Engineer: The target is a DUF72 domain-containing protein from Gammaproteobacteria, possibly just one domain of it: MTDNRPTVQIYARGWDHPAWQGSFYPEDLPADWRLTYYANEFPGVLLPQAVWADLAALTLLEWLDDLDDGFQLYLEIESSLEAQQAQLLEGWAGQLAGVVLRQGIDAEPVETMGLNCYRLLRSDKGVAYDEPAAFCIKPDARLEPRQQRALLERLSTRVAGDQELPLFLCGEPPDLDLLRQLRQLAQLMGLA

The starting design is a 63-residue minibinder: DKERDIKKLERFMEFFIYFADKFEKARKESKDSLKNFSKNAIKYFKIMVRFEKKLIKLEEKLQ

Folding the sequences together gives this model.
């Protein structure tokens, strides 16, 4: 019997990290090609509000034109939406995998747009949550494989088994080796 | 929009050429190291193939 565990989606928070130039990104990669390069390895990303809130409406759509149709773009909402920001979200709604809401942000405006809304929860609390949720992961120390498995098990039990569970590696820059390890482990555990 | 699709075709061609060059450099470096050959050359080859597929699909759309 397949089970009641959520489908885990694991991506980075942000793609445009200068520290990745010369490491993840080839040294000579043009900066405006970074998202397209990122998308060849990772099929989704979380954009902080500061990244998307000031974009021209067409800019996000142009970014997505370069990507596969299945690319999962999430937008983070860290402070209450201004009217122009709400208009951007409404115009982009069909192109987004969802939005991730920090605590205290009212979900109703974005739910009425038909967006999937995920509440950003604290990873260190074990209370089950019966609404869609997401987590940012930024461990203080290197995680051994057993600790990585325990993390995925713990977060998976926090949400209902019939939903997607977005997990985002956070940091400046996010730890890509850990991202790769967690993605592979989730597949082996049958969570992805 | 035909004009947008033509610009996208040009961008995908630029990406393909860039990654083809990266593949050739990685392939040449791999002759000096088996580990580097399996990692970098395969990576850039896969990226090349993805953009080639995008180019073919877009050319079919523009016909």
């Amino acid at each position: 019997m397949t089970d009641n565990r959520p489908t885990v989606q694991i991506y980075a928070r942000g793609w445009d990290h200068p520290a990745w130039q010369g490491s993840f990104y080839p040294e000579d990669l043009p900066a405006d090609w970074r998202l397209t390069y990122y998308a060849n390895e990772f099929p989704g990303v979380l954009l902080p509000q500061a990244v998307w809130a000031d974009l021209a409406a067409l800019t996000l759509l142009e970014w997505l034109d370069d990507l596969d149709d299945g690319f999962q773009l999430y937008l983070e909402i860290e402070s209450s939406l201004e009217a122009q920001q709400a208009q951007l979200l409404e115009g982009w709604a069909g192109q987004l995998a969802g939005v991730v809401l920090r605590q205290g942000i009212d979900a109703e405006p974005v739910e009425t747009m038909g967006l999937n809304c995920y509440r950003l929860l604290r990873s260190d609390k074990g209370v089950a949550y019966d609404e869609p949720a997401a987590f940012c992961i930024k461990p203080d120390a290197r995680l051994e494989p057993r600790q990585q498995r325990a993390l995925l098990e713990r977060l998976s039990t926090r949400v209902a088994g019939d939903q997607e569970l977005p997990l985002f590696l956070c940091g400046e820059p996010p730890d890509l080796d850990l991202l790769r390890q967690l993605r592979q482990l989730a597949q082996l555990m049958g969570l992805a | 929009d035909k004009e947008r699709d033509i610009k996208k075709l040009e961008r995908f061609m630029e990406f393909f050429i860039y990654f083809a060059d990266k593949f050739e450099k990685a392939r040449k470096e791999s002759k000096d190291s088996l580990k580097n050959f399996s990692k970098n050359a395969i990576k850039y080859f896969k990226i090349m193939v993805r953009f080639e597929k995008k180019l073919i699909k877009l050319e079919e759309k523009l016909q």

Where do they meet?

Analyst: Two binder helices lie across the target's W33, T36, Y37 and N40, flanked by a loop bearing P26, D28 and L29 and by the acidic D65, D66 and D68. All structures and binding outcomes here are computational estimates, and none has been measured. Each step modifies the running best, which only an improvement replaces.

Engineer: The binder's K22, in the first helix, forms a salt bridge with the target's D28. Is K22R predicted to bind more tightly than the starting design?

Analyst: No, predicted binding is weaker. Arginine keeps the bridge, and the binder even adds contacts with the target's L67 and D68, so the contacts don't explain the loss.

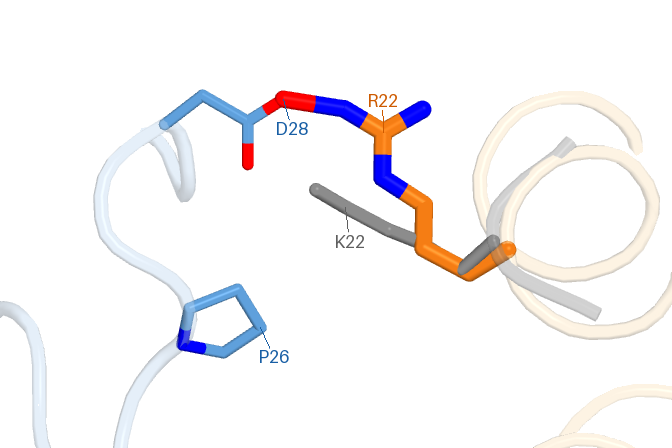
K22R beside the target's P26 and D28, with the old side chain gray, the new one orange and target residues blue. Each close-up shows one of several predicted models, with close polar atoms joined by dashes; some don't hold up in repeat predictions, and the text doesn't count them.

Engineer: In the second helix, the binder's R50 rests on the target's N40 and hydrogen-bonds to its side chain and backbone. How does predicted affinity change with R50Y?

Analyst: It falls sharply, and no reliable pose emerges. A rigid, neutral ring probably cannot replace a flexible, positive hydrogen-bond donor near the target's acidic residues.

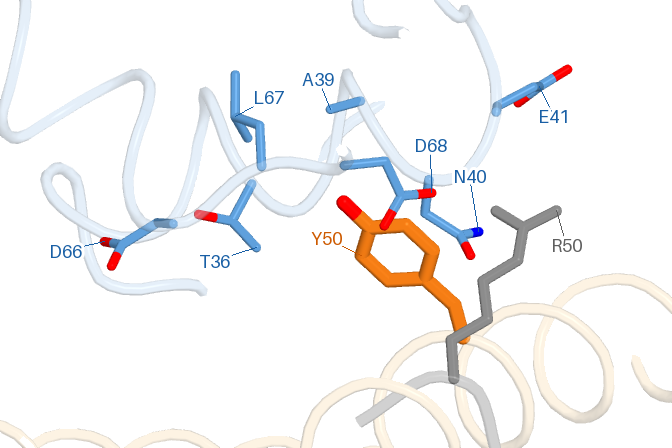
R50Y with target residues including N40, D66 and D68.

Engineer: The binder's Y18, in the first helix, hydrogen-bonds to the target's D28 and packs against D28, L29 and W33. What is the effect of Y18D?

Analyst: Predicted affinity decreases greatly, leaving the binder's placement uncertain. Aspartate gives up the ring's packing surface and would likely repel D28.

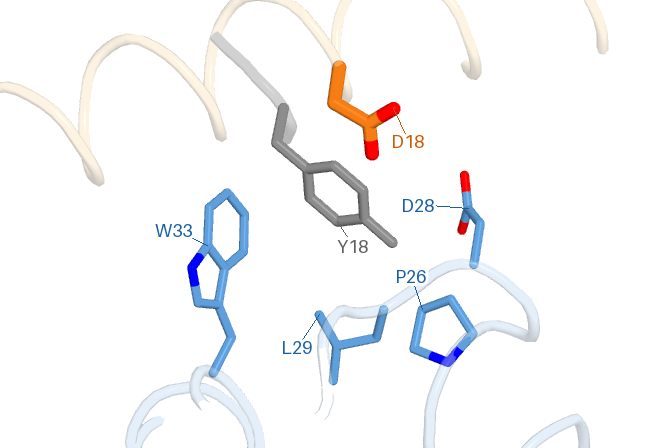
Y18D laid onto the earlier design's pose, near the target's D28, L29 and W33.

Engineer: The binder's K54, in the second helix, pairs with the target's D68. Does K54N hold on as well as before?

Analyst: No, it is predicted to hold on far less well, with no dependable pose. Short, neutral asparagine cannot form a salt bridge, which suggests that charge or reach matters here.

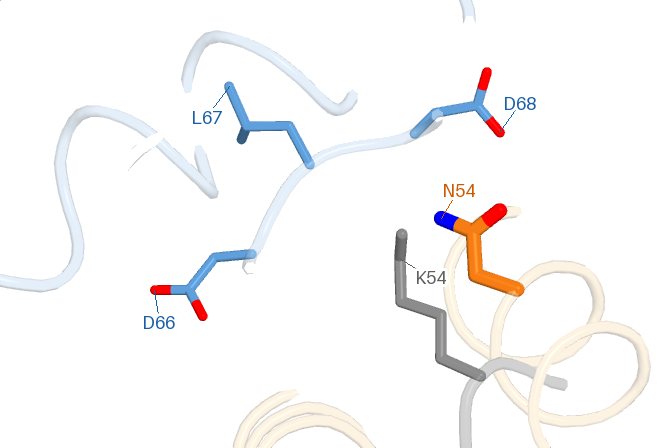
K54N near the target's D66, L67 and D68.

Engineer: Back to the binder's Y18, against the target's D28, L29 and W33. With Y18W, is binding tightened or loosened?

Analyst: Loosened, by the look of the prediction, though less than with aspartate. The pose is again uncertain. Aromatic character alone seems insufficient, and tyrosine's shape and hydroxyl may both count.

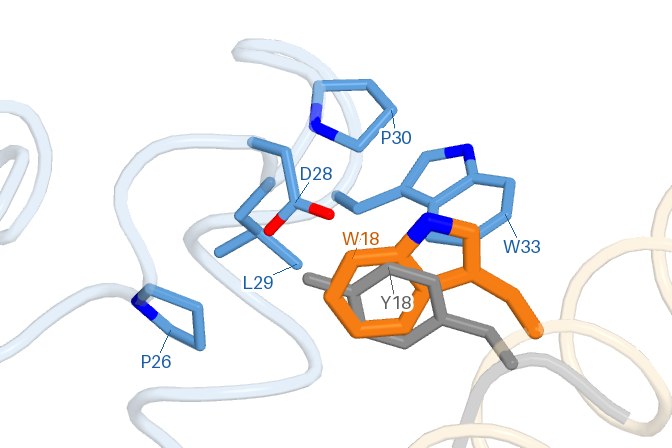
Y18W among target residues including D28, L29 and W33.

Engineer: The binder's L34 sits in a loop, without lasting target contact. Does L34G lose affinity?

Analyst: No, it gains predicted affinity and becomes the running best. Glycine makes no steady contact either, but the binder's K8 gains a hydrogen bond to the backbone of the target's D65. Glycine may ease the turn between the helices, though the contacts can't establish that.

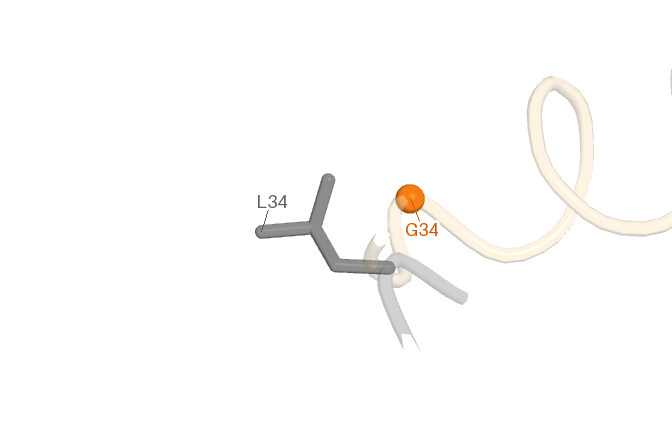
L34G, with the old binder laid onto the new pose and no target residue close enough to draw.

Engineer: The binder's K43, in the second helix, hydrogen-bonds to the target's Y37. Does K43I bind more tightly than the running best?

Analyst: No, modelled binding is weaker. Isoleucine packs against Y37 instead, while the binder loses K8's new hydrogen bond and one from R50 to the target's N40. Its branched bulk may disturb how the helix sits.

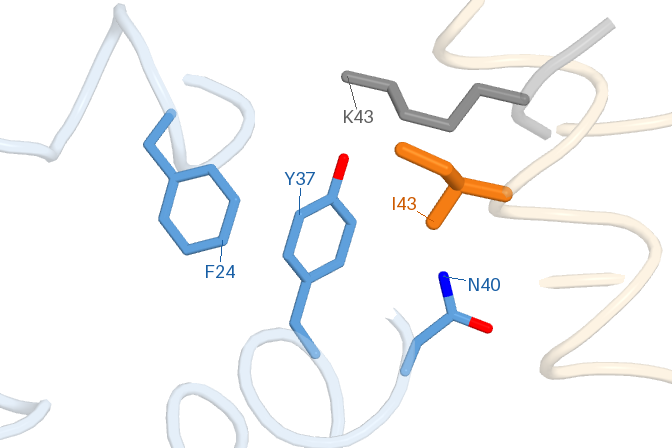
K43I near the target's F24, Y37 and N40.

Engineer: Next come F15Y and N40M together. The binder's F15, in the first helix, lies against the target's W33 and T36, and the binder's own N40, in the second, has no steady contact. What happens to predicted affinity?

Analyst: It rises, and both substitutions carry forward. Y15 keeps the packing and adds a hydrogen bond to the target's D66, while M40 only grazes the target's Y37. The binder's K43 now bridges to the target's E41 but also nears its positive R180. The new hydroxyl is a plausible contributor, yet neither substitution can be credited alone.

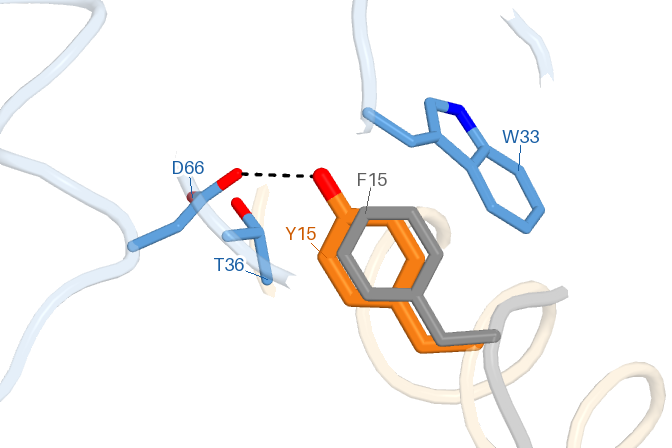
F15Y with the target's W33, T36 and D66.

Engineer: The binder's F19, in the first helix, packs against the target's Y37. How does F19L affect affinity?

Analyst: Predicted affinity decreases steeply, and no pose can be trusted. Leucine is hydrophobic too, so the ring's size and flat face are probably what is missed.

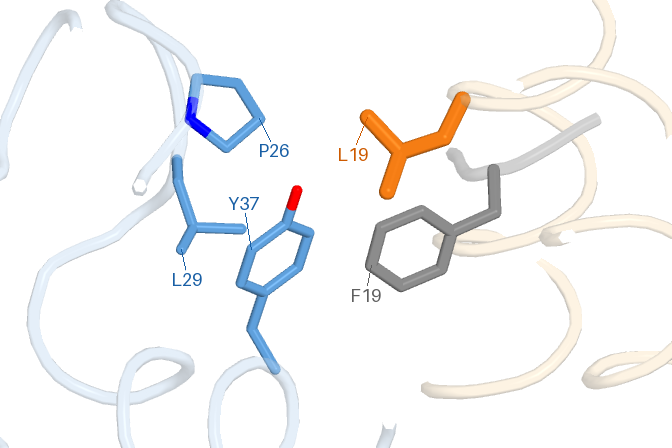
F19L laid onto the earlier design's pose, near the target's P26, L29 and Y37.

Engineer: The binder's R50 now has a salt bridge to the target's D68, besides packing and hydrogen bonding at the target's N40. Does R50K hold on as well?

Analyst: Yes, about as well in the prediction, so R50 stays. Lysine keeps the hydrogen bond and the bridge. Given the tyrosine result, a long, positive side chain seems to be the requirement.

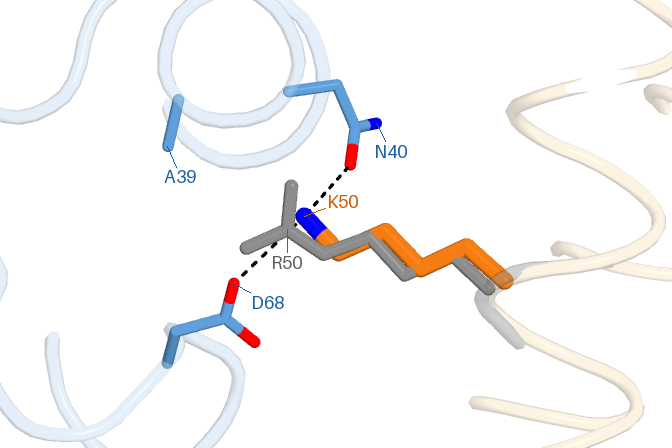
R50K beside the target's A39, N40 and D68.

Engineer: The binder's Y44, in the second helix, rests against the target's P26. Does Y44F tighten or loosen binding?

Analyst: Seemingly neither, as modelled, and Y44 remains. Phenylalanine still packs on the proline, suggesting that the hydroxyl adds little.

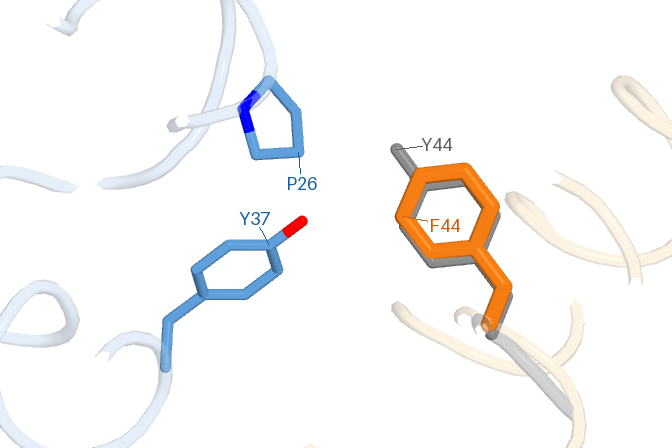
Y44F with the target's P26 and Y37.

Engineer: The binder's Y15 covers the target's W33 and T36 and hydrogen-bonds to D66. Does Y15E lose affinity?

Analyst: Yes, predicted affinity is lost. Glutamate touches W33 and hydrogen-bonds to T36, but the D66 bond goes, as does packing by the binder's K8, F12 and F51. Losing the ring and adding negative charge near D66 probably both hurt.

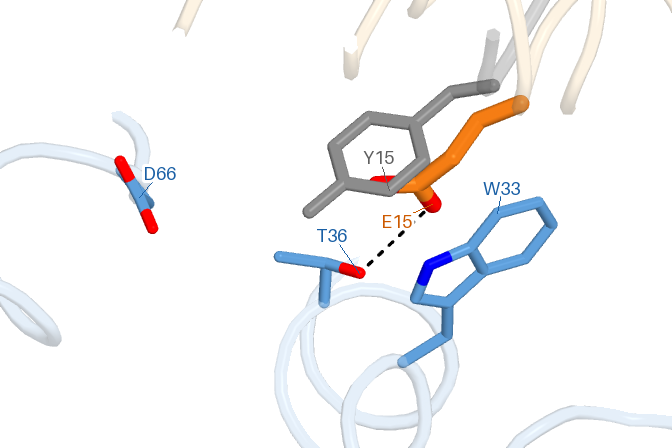
Y15E with the target's W33, T36 and D66.

Engineer: The binder's K22 still pairs with the target's D28. Does K22N bind more tightly than the running best?

Analyst: No, predicted binding is much weaker. Asparagine makes no steady contact, and the binder's K8 also loses a salt bridge to the target's D65. The bridge to D28 looks important, although arginine's result suggests charge is not everything.

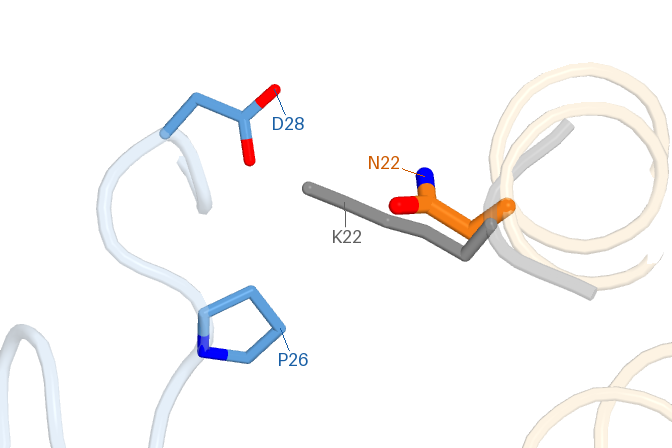
K22N near the target's P26 and D28.

Engineer: The binder's E14, in the first helix, leans on the target's W33. How does predicted affinity respond to E14W?

Analyst: It holds steady, so E14 is kept. Tryptophan also packs against W33. Such different residues doing equally well suggests a tolerant position.

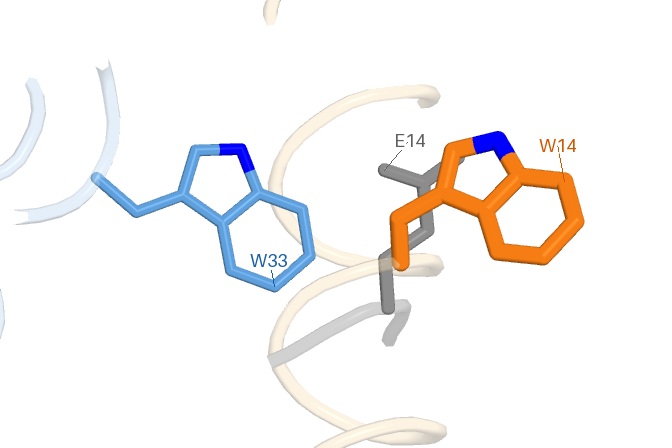
E14W beside the target's W33.

Engineer: The binder's I47, in the second helix, packs against the target's Y37 and N40. What does I47L do?

Analyst: Predicted affinity increases, giving a new running best. Leucine has the same partners, and the binder's Y15 gains a hydrogen bond to the target's T36. The binder's K54 trades its bridge to the target's D68 for a hydrogen bond to the D65 backbone. Leucine branches farther from the main chain and favors helices, which may improve the fit.

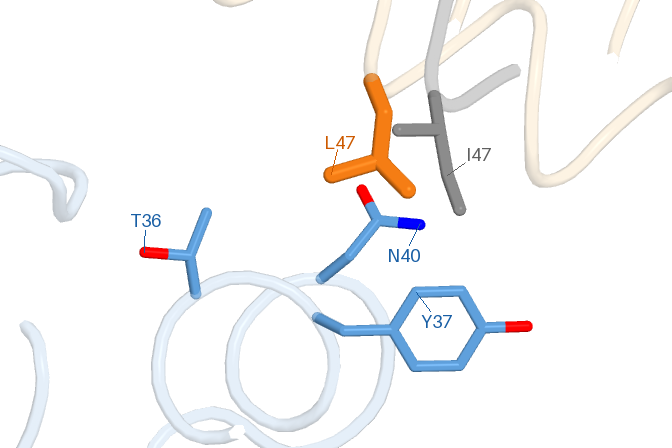
I47L with the target's T36, Y37 and N40.

Engineer: With the binder's L47 against the target's Y37 and N40, does L47N hold on as well?

Analyst: No, it is expected to hold on far less well. Asparagine touches Y37 and hydrogen-bonds to the target's N40, but the binder's Y15 loses its bonds to the target's T36 and D66. A new polar contact apparently cannot make up for well-fitted hydrophobic packing.

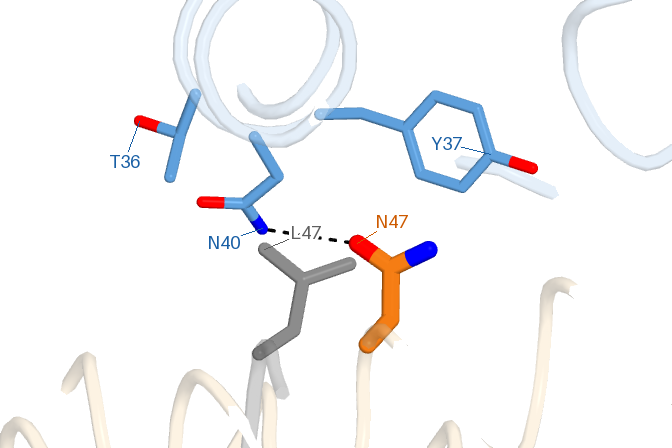
L47N with the target's T36, Y37 and N40.

Engineer: The binder's K43 now packs on the target's Y37, makes a backbone hydrogen bond with the target's N40, bridges to E41 and lies near R180. With K43A, is binding tightened or loosened?

Analyst: Tightened, by the look of the prediction, and it carries forward. Alanine keeps only the Y37 contact. The binder's M40 now packs on the target's P26, though the binder's K39 approaches R180 and its K8 and K54 lose polar contacts. Relieving repulsion may help, but isoleucine also removed the charge and fared worse in an earlier design, so small size probably matters.

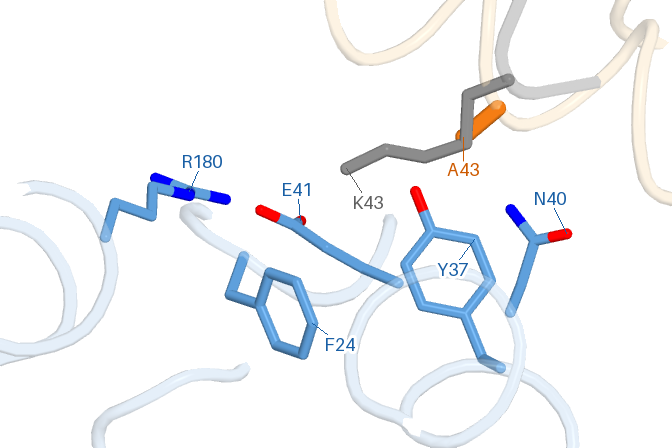
K43A with target residues including Y37, E41 and R180.

Engineer: Which design is best overall?

Analyst: The one combining F15Y, L34G, N40M, K43A and I47L: DKERDIKKLERFMEYFIYFADKFEKARKESKDSGKNFSKMAIAYFKLMVRFEKKLIKLEEKLQ

It is predicted to bind far better than the start, with a confidently modelled interface.

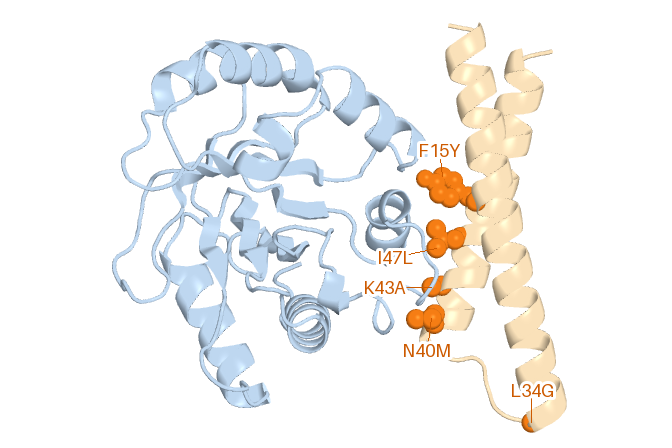
The final complex, with the target pale blue, the binder pale orange and side chains that differ from the start as orange spheres.

Engineer: So what does this target want from a binder?

Analyst: The predictions favor an aromatic and hydrophobic center over the target's L29, W33, T36 and Y37: tyrosine at binder positions 15 and 18, phenylalanine at 19 and leucine at 47. Around it they favor positive side chains facing the target's acidic residues, with lysine at 22 and 54 and arginine or lysine at 50. They also favor a small residue at 43 and glycine at loop position 34, while 14 and 44 tolerate the aromatic replacements tried.

They disfavor acidic residues at 15 or 18, tryptophan at 18, leucine at 19, arginine at 22, isoleucine at 43, tyrosine at 50, and short, neutral asparagine at 22, 47 or 54.